# A helical minibinder on the surface of RimM

The starting design is a 63-residue minibinder that rests its second and third helices against ribosome maturation factor RimM from Hyphomonadaceae. The structures here are models, so every effect on binding is a prediction rather than a measurement.

Target: MAVDKSLVCVGAIGGAHGVRGEVRVRSFTLYPEDVFAYGPLLNETGSVMLTAKTARPSKNHFVVDAEETKTREEWEALKGEKLYVHRDMLPEPEDDEFYYDDLLGLTVTHMDGRALGKVKSVQNFGADDLLEVVAPDNRTAYFLPFTKAVIPVVRMAEKELLAEPDESYLPEHLQTGEGESAGE

Starting binder: DIELLYRFLMARAGTPDPEILAETLWENFGATRAFFRERGYSEPKIYRLIHIMFRRLRKAARQ

Here is the predicted structure of the unmutated complex.
Amino acid sequence: MAVDKSLVCVGAIGGAHGVRGEVRVRSFTLYPEDVFAYGPLLNETGSVMLTAKTARPSKNHFVVDAEETKTREEWEALKGEKLYVHRDMLPEPEDDEFYYDDLLGLTVTHMDGRALGKVKSVQNFGADDLLEVVAPDNRTAYFLPFTKAVIPVVRMAEKELLAEPDESYLPEHLQTGEGESAGE
Amino acid sequence: DIELLYRFLMARAGTPDPEILAETLWENFGATRAFFRERGYSEPKIYRLIHIMFRRLRKAARQ
């Protein structure tokens, strides 16, 4: 049976905690507490499994007092069950926050209007991420540092990055005098 | 709306310390949802406020 594609796995039941009906929950979210911030936790069919009343962190999980009344034995029998939320409850990133996967395929445009290509990948070789960009000819790949100095503007809604790189970062055919002249 | 959640947490925590406010929030999910439910907020709006608050408190704790 396939999991509903509108459901996103955000954690798992780790078993019972103690004898008073508390349950351990492992978080798979980037910031562990967010596992409880996207709605009640659902099973794979979309039925409510766990609604936290209180949670407290413990090493690699949370100890949760849930609205759902279950015995120690009932929680222990659910160990390993995955916990889901509805995809539409996940927040959209802030303007200055984005996921690497969201950068793939974005158009790169110079601040002066030159077309610089599209993002093929994001790679990290040290302190800064590097954008691998395929030039408009679809044959030339080159790297731009993903920094505010080189990419001052990220327009996720328009699927566009505005860049102002040192010309030395650009392949020769995209440099001033080789690329399309805007005239202004 | 977010300011109301902040005041709710401040009243329970007694301090503006963002780490303690975050602890207060996850220790009081049930009470938080009940507080906002009484004031006419839908469950989705309540969860979005909780998420926004965690994001704000994380930013504040890093400063």
């Amino acid at each position: 049976m396939a999991v509903d594609k509108s459901l996103v796995c955000v954690g798992a039941i780790g078993g019972a905690h103690g004898v008073r009906g508390e349950v351990r929950v492992r978080s798979f979210t980037l910031y562990p507490e967010d596992v409880f911030a996207y709605g009640p936790l659902l099973n794979e069919t979309g039925s409510v499994m766990l609604t936290a009343k209180t949670a407290r962190p413990s090493k690699n999980h949370f100890v949760v007092d849930a609205e759902e009344t279950k015995t120690r034995e009932e929680w222990e029998a659910l160990k390993g069950e995955k916990l889901y939320v509805h995809r539409d409850m996940l927040p959209e990133p802030e303007d200055d926050e984005f996921y690497y996967d969201d950068l793939l395929g974005l158009t790169v445009t110079h601040m002066d209007g030159r077309a610089l290509g599209k993002v093929k990948s994001v790679q990290n070789f040290g302190a800064d991420d590097l954008l691998e960009v395929v030039a408009p000819d679809n044959r030339t790949a080159y790297f731009l540092p993903f920094t505010k100095a080189v990419i001052p503007v990220v327009r996720m809604a328009e699927k566009e990055l505005l860049a102002e790189p040192d010309e030395s970062y650009l392949p020769e055919h995209l440099q001033t005098g080789e690329g399309e002249s805007a005239g202004e | 709306d977010i300011e109301l959640l902040y005041r709710f947490l401040m009243a329970r925590a007694g301090t503006p310390d963002p780490e303690i406010l975050a602890e207060t929030l996850w220790e009081n999910f049930g009470a938080t949802r009940a507080f906002f439910r009484e004031r006419g907020y839908s469950e989705p709006k309540i969860y979005r406020l909780i998420h926004i608050m965690f994001r704000r408190l994380r930013k504040a704790a890093r400063q």

Helix 2 follows a target strand, with W26, F29 and G30 making backbone hydrogen bonds to RimM's A55 and K53. Helix 3 lays Y47, I50, H51 and F54 around the target's A37 and Y38. The binder's R33, R55 and R58 form salt bridges with acidic target residues.

## The aromatic contacts

The first design, Y47R/F54R, comes out far behind the start in the prediction. Originally, Y47 covers the target's A37 through P40, and F54 lies against its E33 and A37. With arginines in their place, the model cannot position the binder confidently. Lost ring packing is a plausible cause, though the two replacements cannot be judged separately.

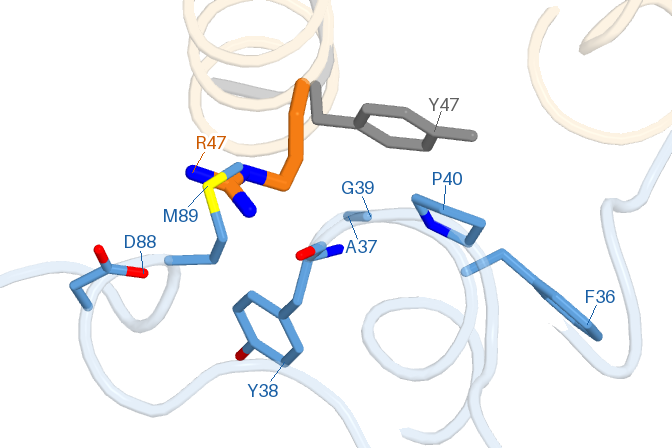
Y47R laid onto the earlier pose near target A37, Y38, G39 and P40, with the old side chain gray, the new one orange and target residues blue. The close-ups each come from a single predicted structure, whose polar contacts are dashed; only those that persist from model to model count as bonds in the text.

F29T also ranks far worse. The phenylalanine sits among the target's F36, A52, K53 and A55, whereas the threonine version has no reliable pose. Threonine is probably too short and polar for this largely hydrophobic spot.

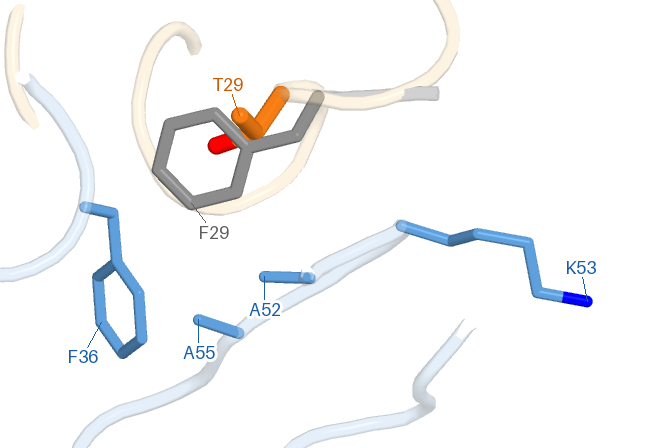
F29T beside target F36, A52, K53 and A55.

With F54Y, the modelled interaction gets weaker. Tyrosine still touches the target's E33 and A37, and the binder's W26 even gains a hydrogen bond to the backbone of target A55. The contacts do not explain the decline.

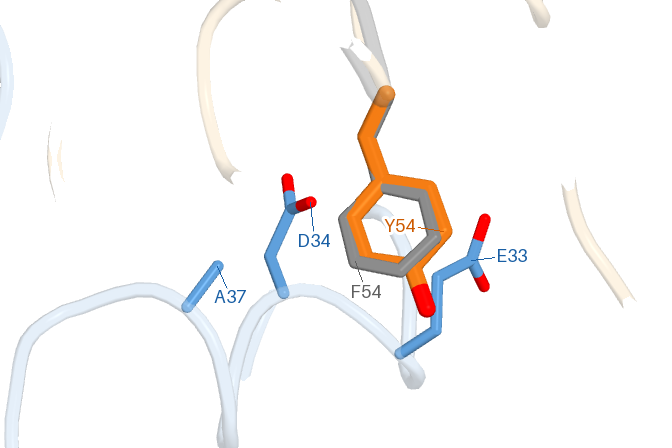
F54Y near target E33, D34 and A37, with the old binder laid onto the new pose.

## Binder positions 27 and 51

E27R/H51Y is expected to enhance affinity, and it becomes the running best. Position 27 only grazes the target's K53 through A55, before and after. Y51 keeps histidine's contacts with target Y38 and P91 and extends to D34 and A37. That broader packing may help, but the arginine could contribute too.

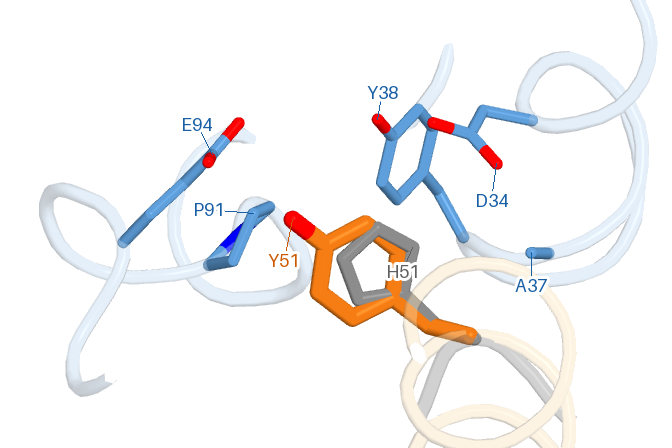
H51Y among target D34, A37, Y38, P91 and E94.

R27E/Y51F ranks worse than the new running best. F51 touches the same target residues as the tyrosine, and position 27 remains peripheral. The cost could come from the missing hydroxyl, the reversed charge or both.

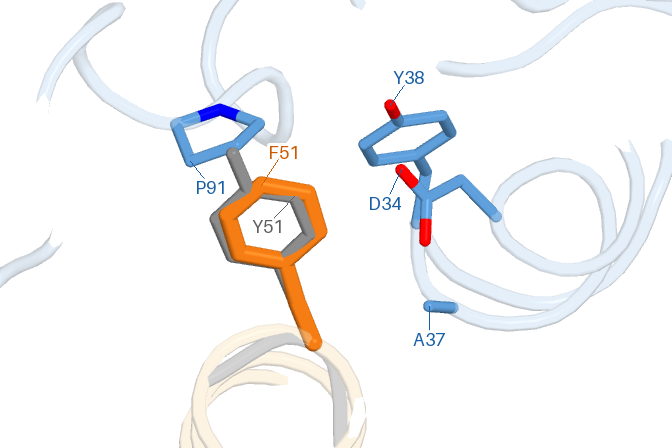
Y51F near target D34, A37, Y38 and P91, with the old binder laid onto the new pose.

## The salt bridges

For R33Q, the predicted effect is strongly negative. The binder's R33 forms a salt bridge with target E67 and a hydrogen bond to the backbone of target A52. Glutamine, shorter and neutral, holds no lasting contact, suggesting that this site needs arginine's reach and charge.

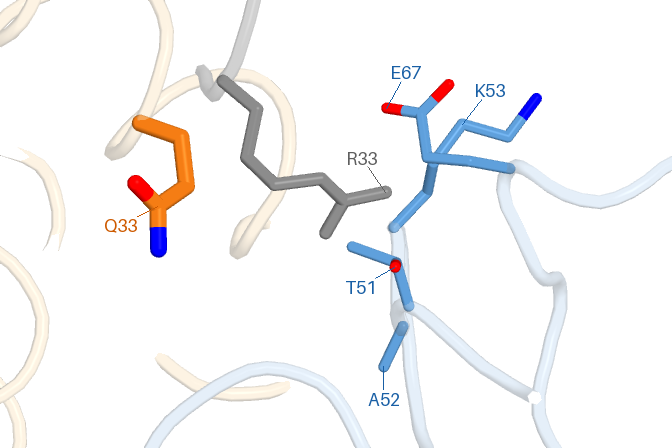
R33Q near target A52, K53 and E67.

F29Y/R33H falls far behind in the prediction. It alters the ring beside the target's F36 while removing the arginine that reaches its E67, and no convincing pose emerges. Given R33Q, losing the arginine might be enough to account for this.

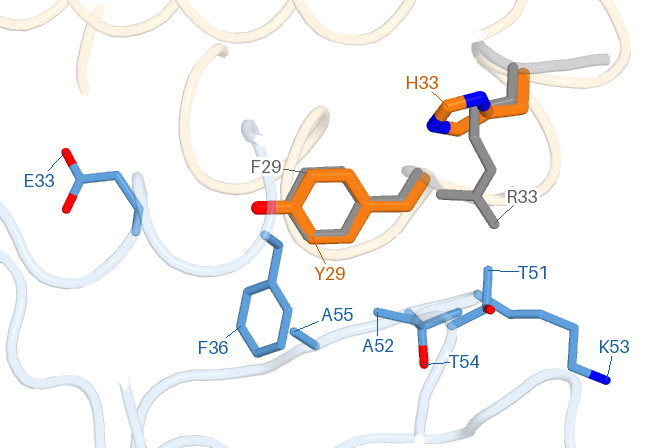
F29Y and R33H near target E33, F36, A52 and K53.

R58K is expected to reduce affinity sharply. Lysine still rests on the target's Y31 but loses the salt bridges to its E33 and D34. The binder's R55 picks up target Y31 and E33, and R27 meets target R56, without making up the difference. Arginine's broad guanidinium group seems better suited to spanning neighboring carboxylates than lysine's compact amine.

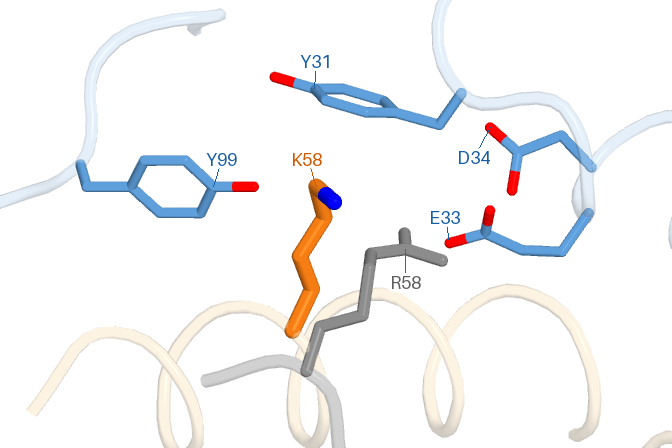
R58K beside target Y31, E33 and D34.

## The strand edge and the face of helix 3

W26L comes out ahead in the prediction and is carried forward as the running best. Tryptophan leans on the target's E33 and P57. Leucine instead nestles against its A55 and F62, keeping the backbone hydrogen bond to A55. The smaller side chain appears to fit this nonpolar patch more closely. In this model, the binder's Y51 also hydrogen-bonds to target D96, R27 lies against target R56, and F54 packs only on target E33.

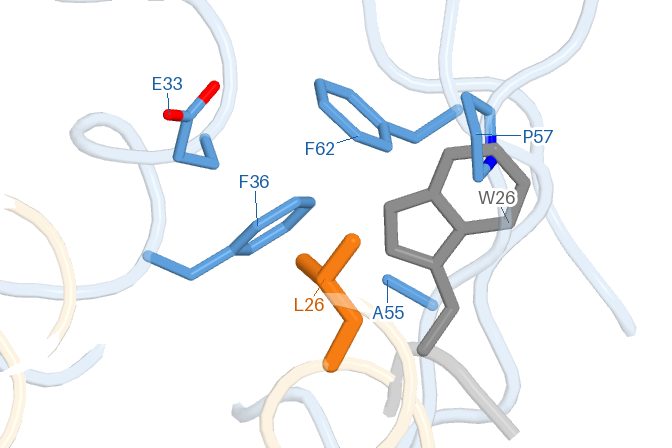
W26L among target E33, F36, A55, P57 and F62.

The modelled interaction gets much weaker with F29Y/Y51I. Y29 keeps its packing and adds a hydrogen bond to the backbone of target E33. I51 keeps tyrosine's packing partners but cannot hydrogen-bond to target D96. The binder's L26, F54 and R55 gain contacts too, so touching more of the target does not ensure a better prediction. Either replacement could be responsible.

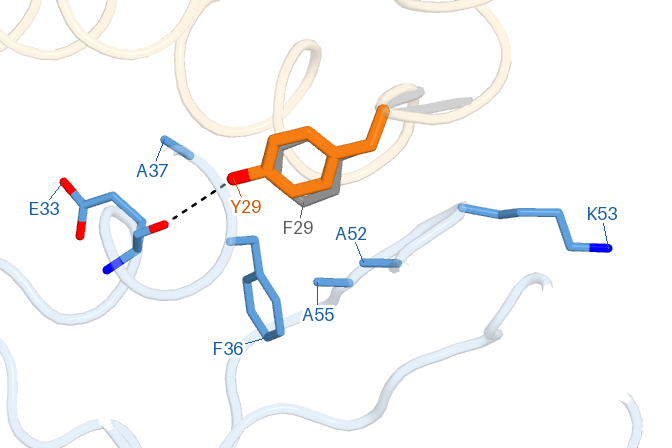
F29Y near target E33, F36, A52 and K53.

R48K/F54Y ranks far below the running best. R48 only brushes the target's D88 through P91, F54 touches its E33, and the variant cannot be placed with confidence. F54Y was unfavorable in the starting design, but the lysine's share of this larger drop is unknown.

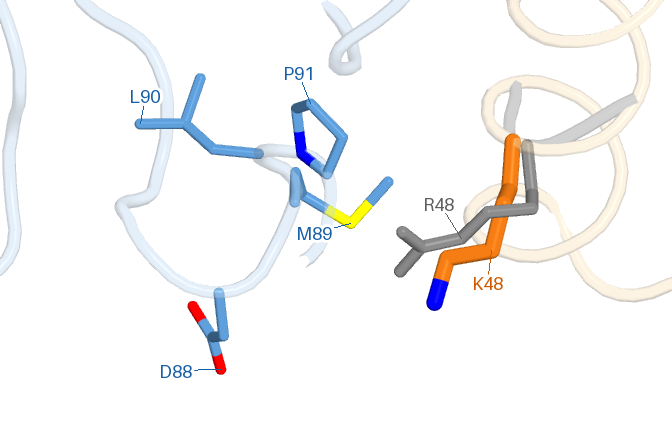
R48K laid onto the earlier pose near target D88, M89, L90 and P91.

The predicted effect of G30Y/R58I is heavily negative, with no dependable pose. G30 makes a backbone hydrogen bond to target K53, an approach that a bulky ring might obstruct. Isoleucine, meanwhile, cannot form R58's salt bridges to target E33 and D34. Both explanations remain possible.

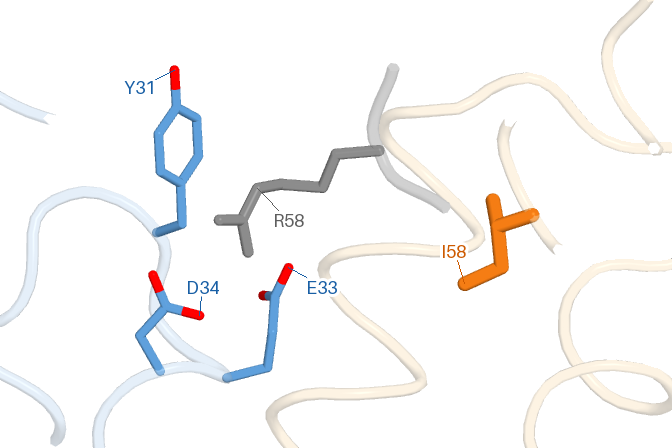
R58I laid onto the earlier pose near target Y31, E33 and D34.

## Around the target's R56, F36 and E33

R27M leaves the prediction essentially unchanged, so the running best keeps its arginine. Methionine preserves the contact with target R56 and adds target T54. A positive charge here appears dispensable.

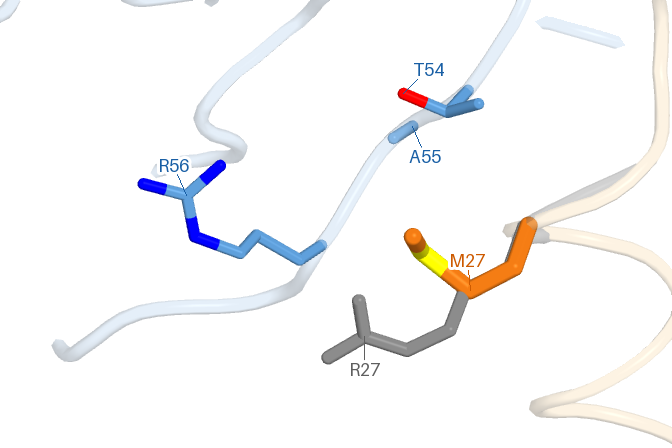
R27M beside target T54, A55 and R56.

F29R/Y51W comes out far behind in the prediction, and its placement is uncertain. Arginine brings a charge to the site beside target F36. Tryptophan enlarges the ring near target Y38 and removes the hydroxyl that reaches D96. Either could disturb the fit.

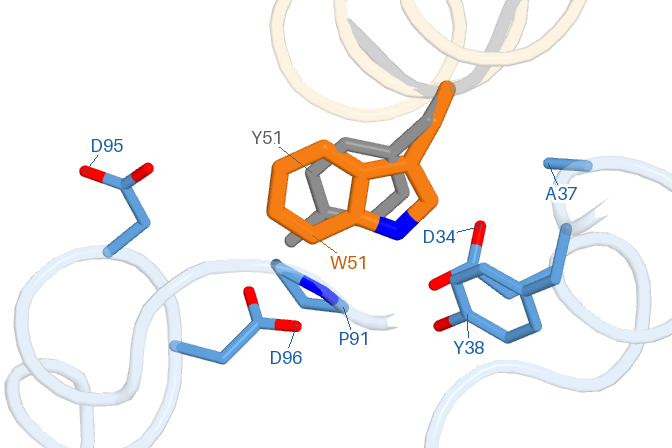
Y51W laid onto the earlier pose near target D34, Y38, P91 and D96.

F29L/F54M ranks about level with the running best, which stays in place. L29 retains packing on target F36 and A52 and the backbone hydrogen bond to K53, though it no longer packs against that lysine. M54 still touches target E33, while L26 trades target F62 for E33. At least in combination, nonpolar side chains can apparently stand in for both rings.

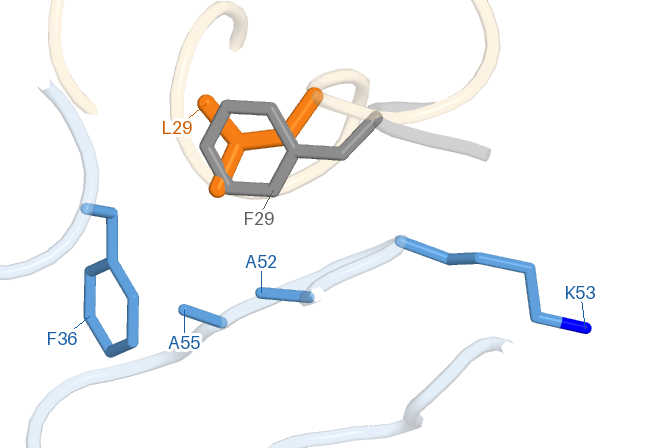
F29L near target F36, A52, K53 and A55.

R27E/F29Y is expected to reduce affinity greatly. E27 loses the packing against target R56, while Y29 retains phenylalanine's contacts, which leaves the size of the drop poorly explained. Every design containing F29Y has fared badly, although always with a second replacement.

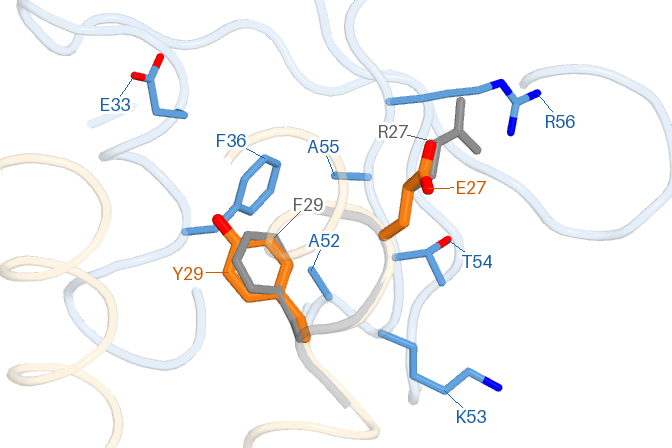
F29Y and R27E near target F36, A52, K53 and R56.

With R27M/F54D, the modelled interaction becomes far weaker. D54 puts a negative charge next to the target's E33 and D34. M27 touches target T54 instead of R56, and L26 loses its packing on target A55 and F62, despite new binder contacts around target Y31 and E33. Since R27M alone was neutral, the aspartate is the likely cause, presumably through charge repulsion.

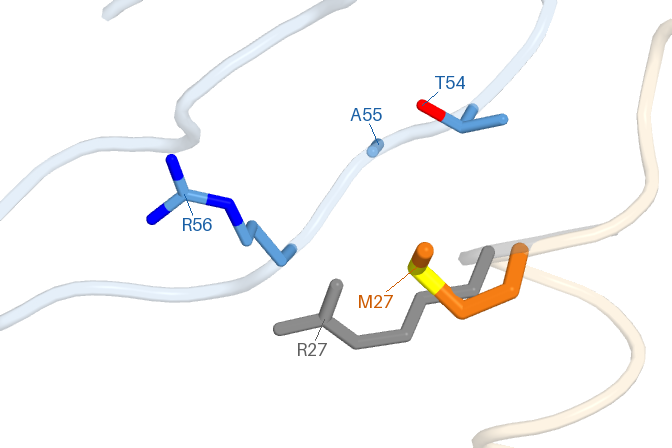
R27M near target T54, A55 and R56.

## What RimM wants from a binder

The best design overall carries W26L/E27R/H51Y. It ranks far better than the start, and its interface is predicted with confidence.

Final binder: DIELLYRFLMARAGTPDPEILAETLLRNFGATRAFFRERGYSEPKIYRLIYIMFRRLRKAARQ

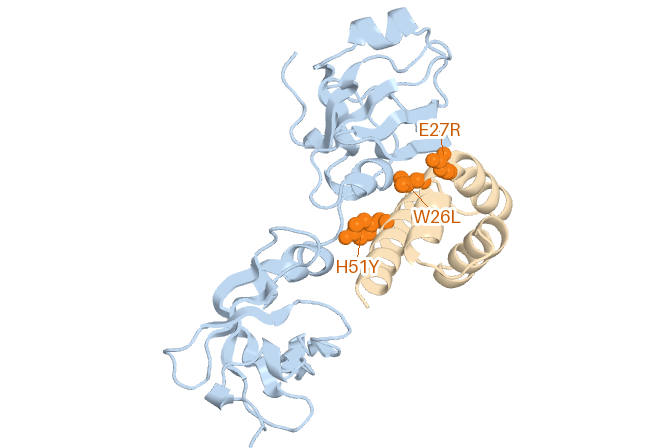
The final complex, with the target pale blue, the binder pale orange and side chains that differ from the start as orange spheres.

On helix 2, the predictions favor backbone hydrogen bonds to the target's K53 and A55, supported by leucine at binder position 26 and a sizeable nonpolar side chain at 29. Phenylalanine suits 29, and leucine is tolerated alongside M54. Position 27 accepts arginine or methionine.

On helix 3, they favor tyrosine at 51, where it can pack by the target's Y38 and reach its D96, and a nonpolar residue at 54. Y47 and G30 are sensible to keep, though neither was replaced alone, and the contacts made by the binder's P44 and I50 are untested.

Arginines at binder positions 33 and 58 carry the salt bridges, to target E67 and to target E33 and D34 respectively. The predictions argue against losing either, even to lysine at 58, and against threonine at 29 or tyrosine or aspartate at 54. With less certainty, they also disfavor tyrosine at 29 and glutamate at 27.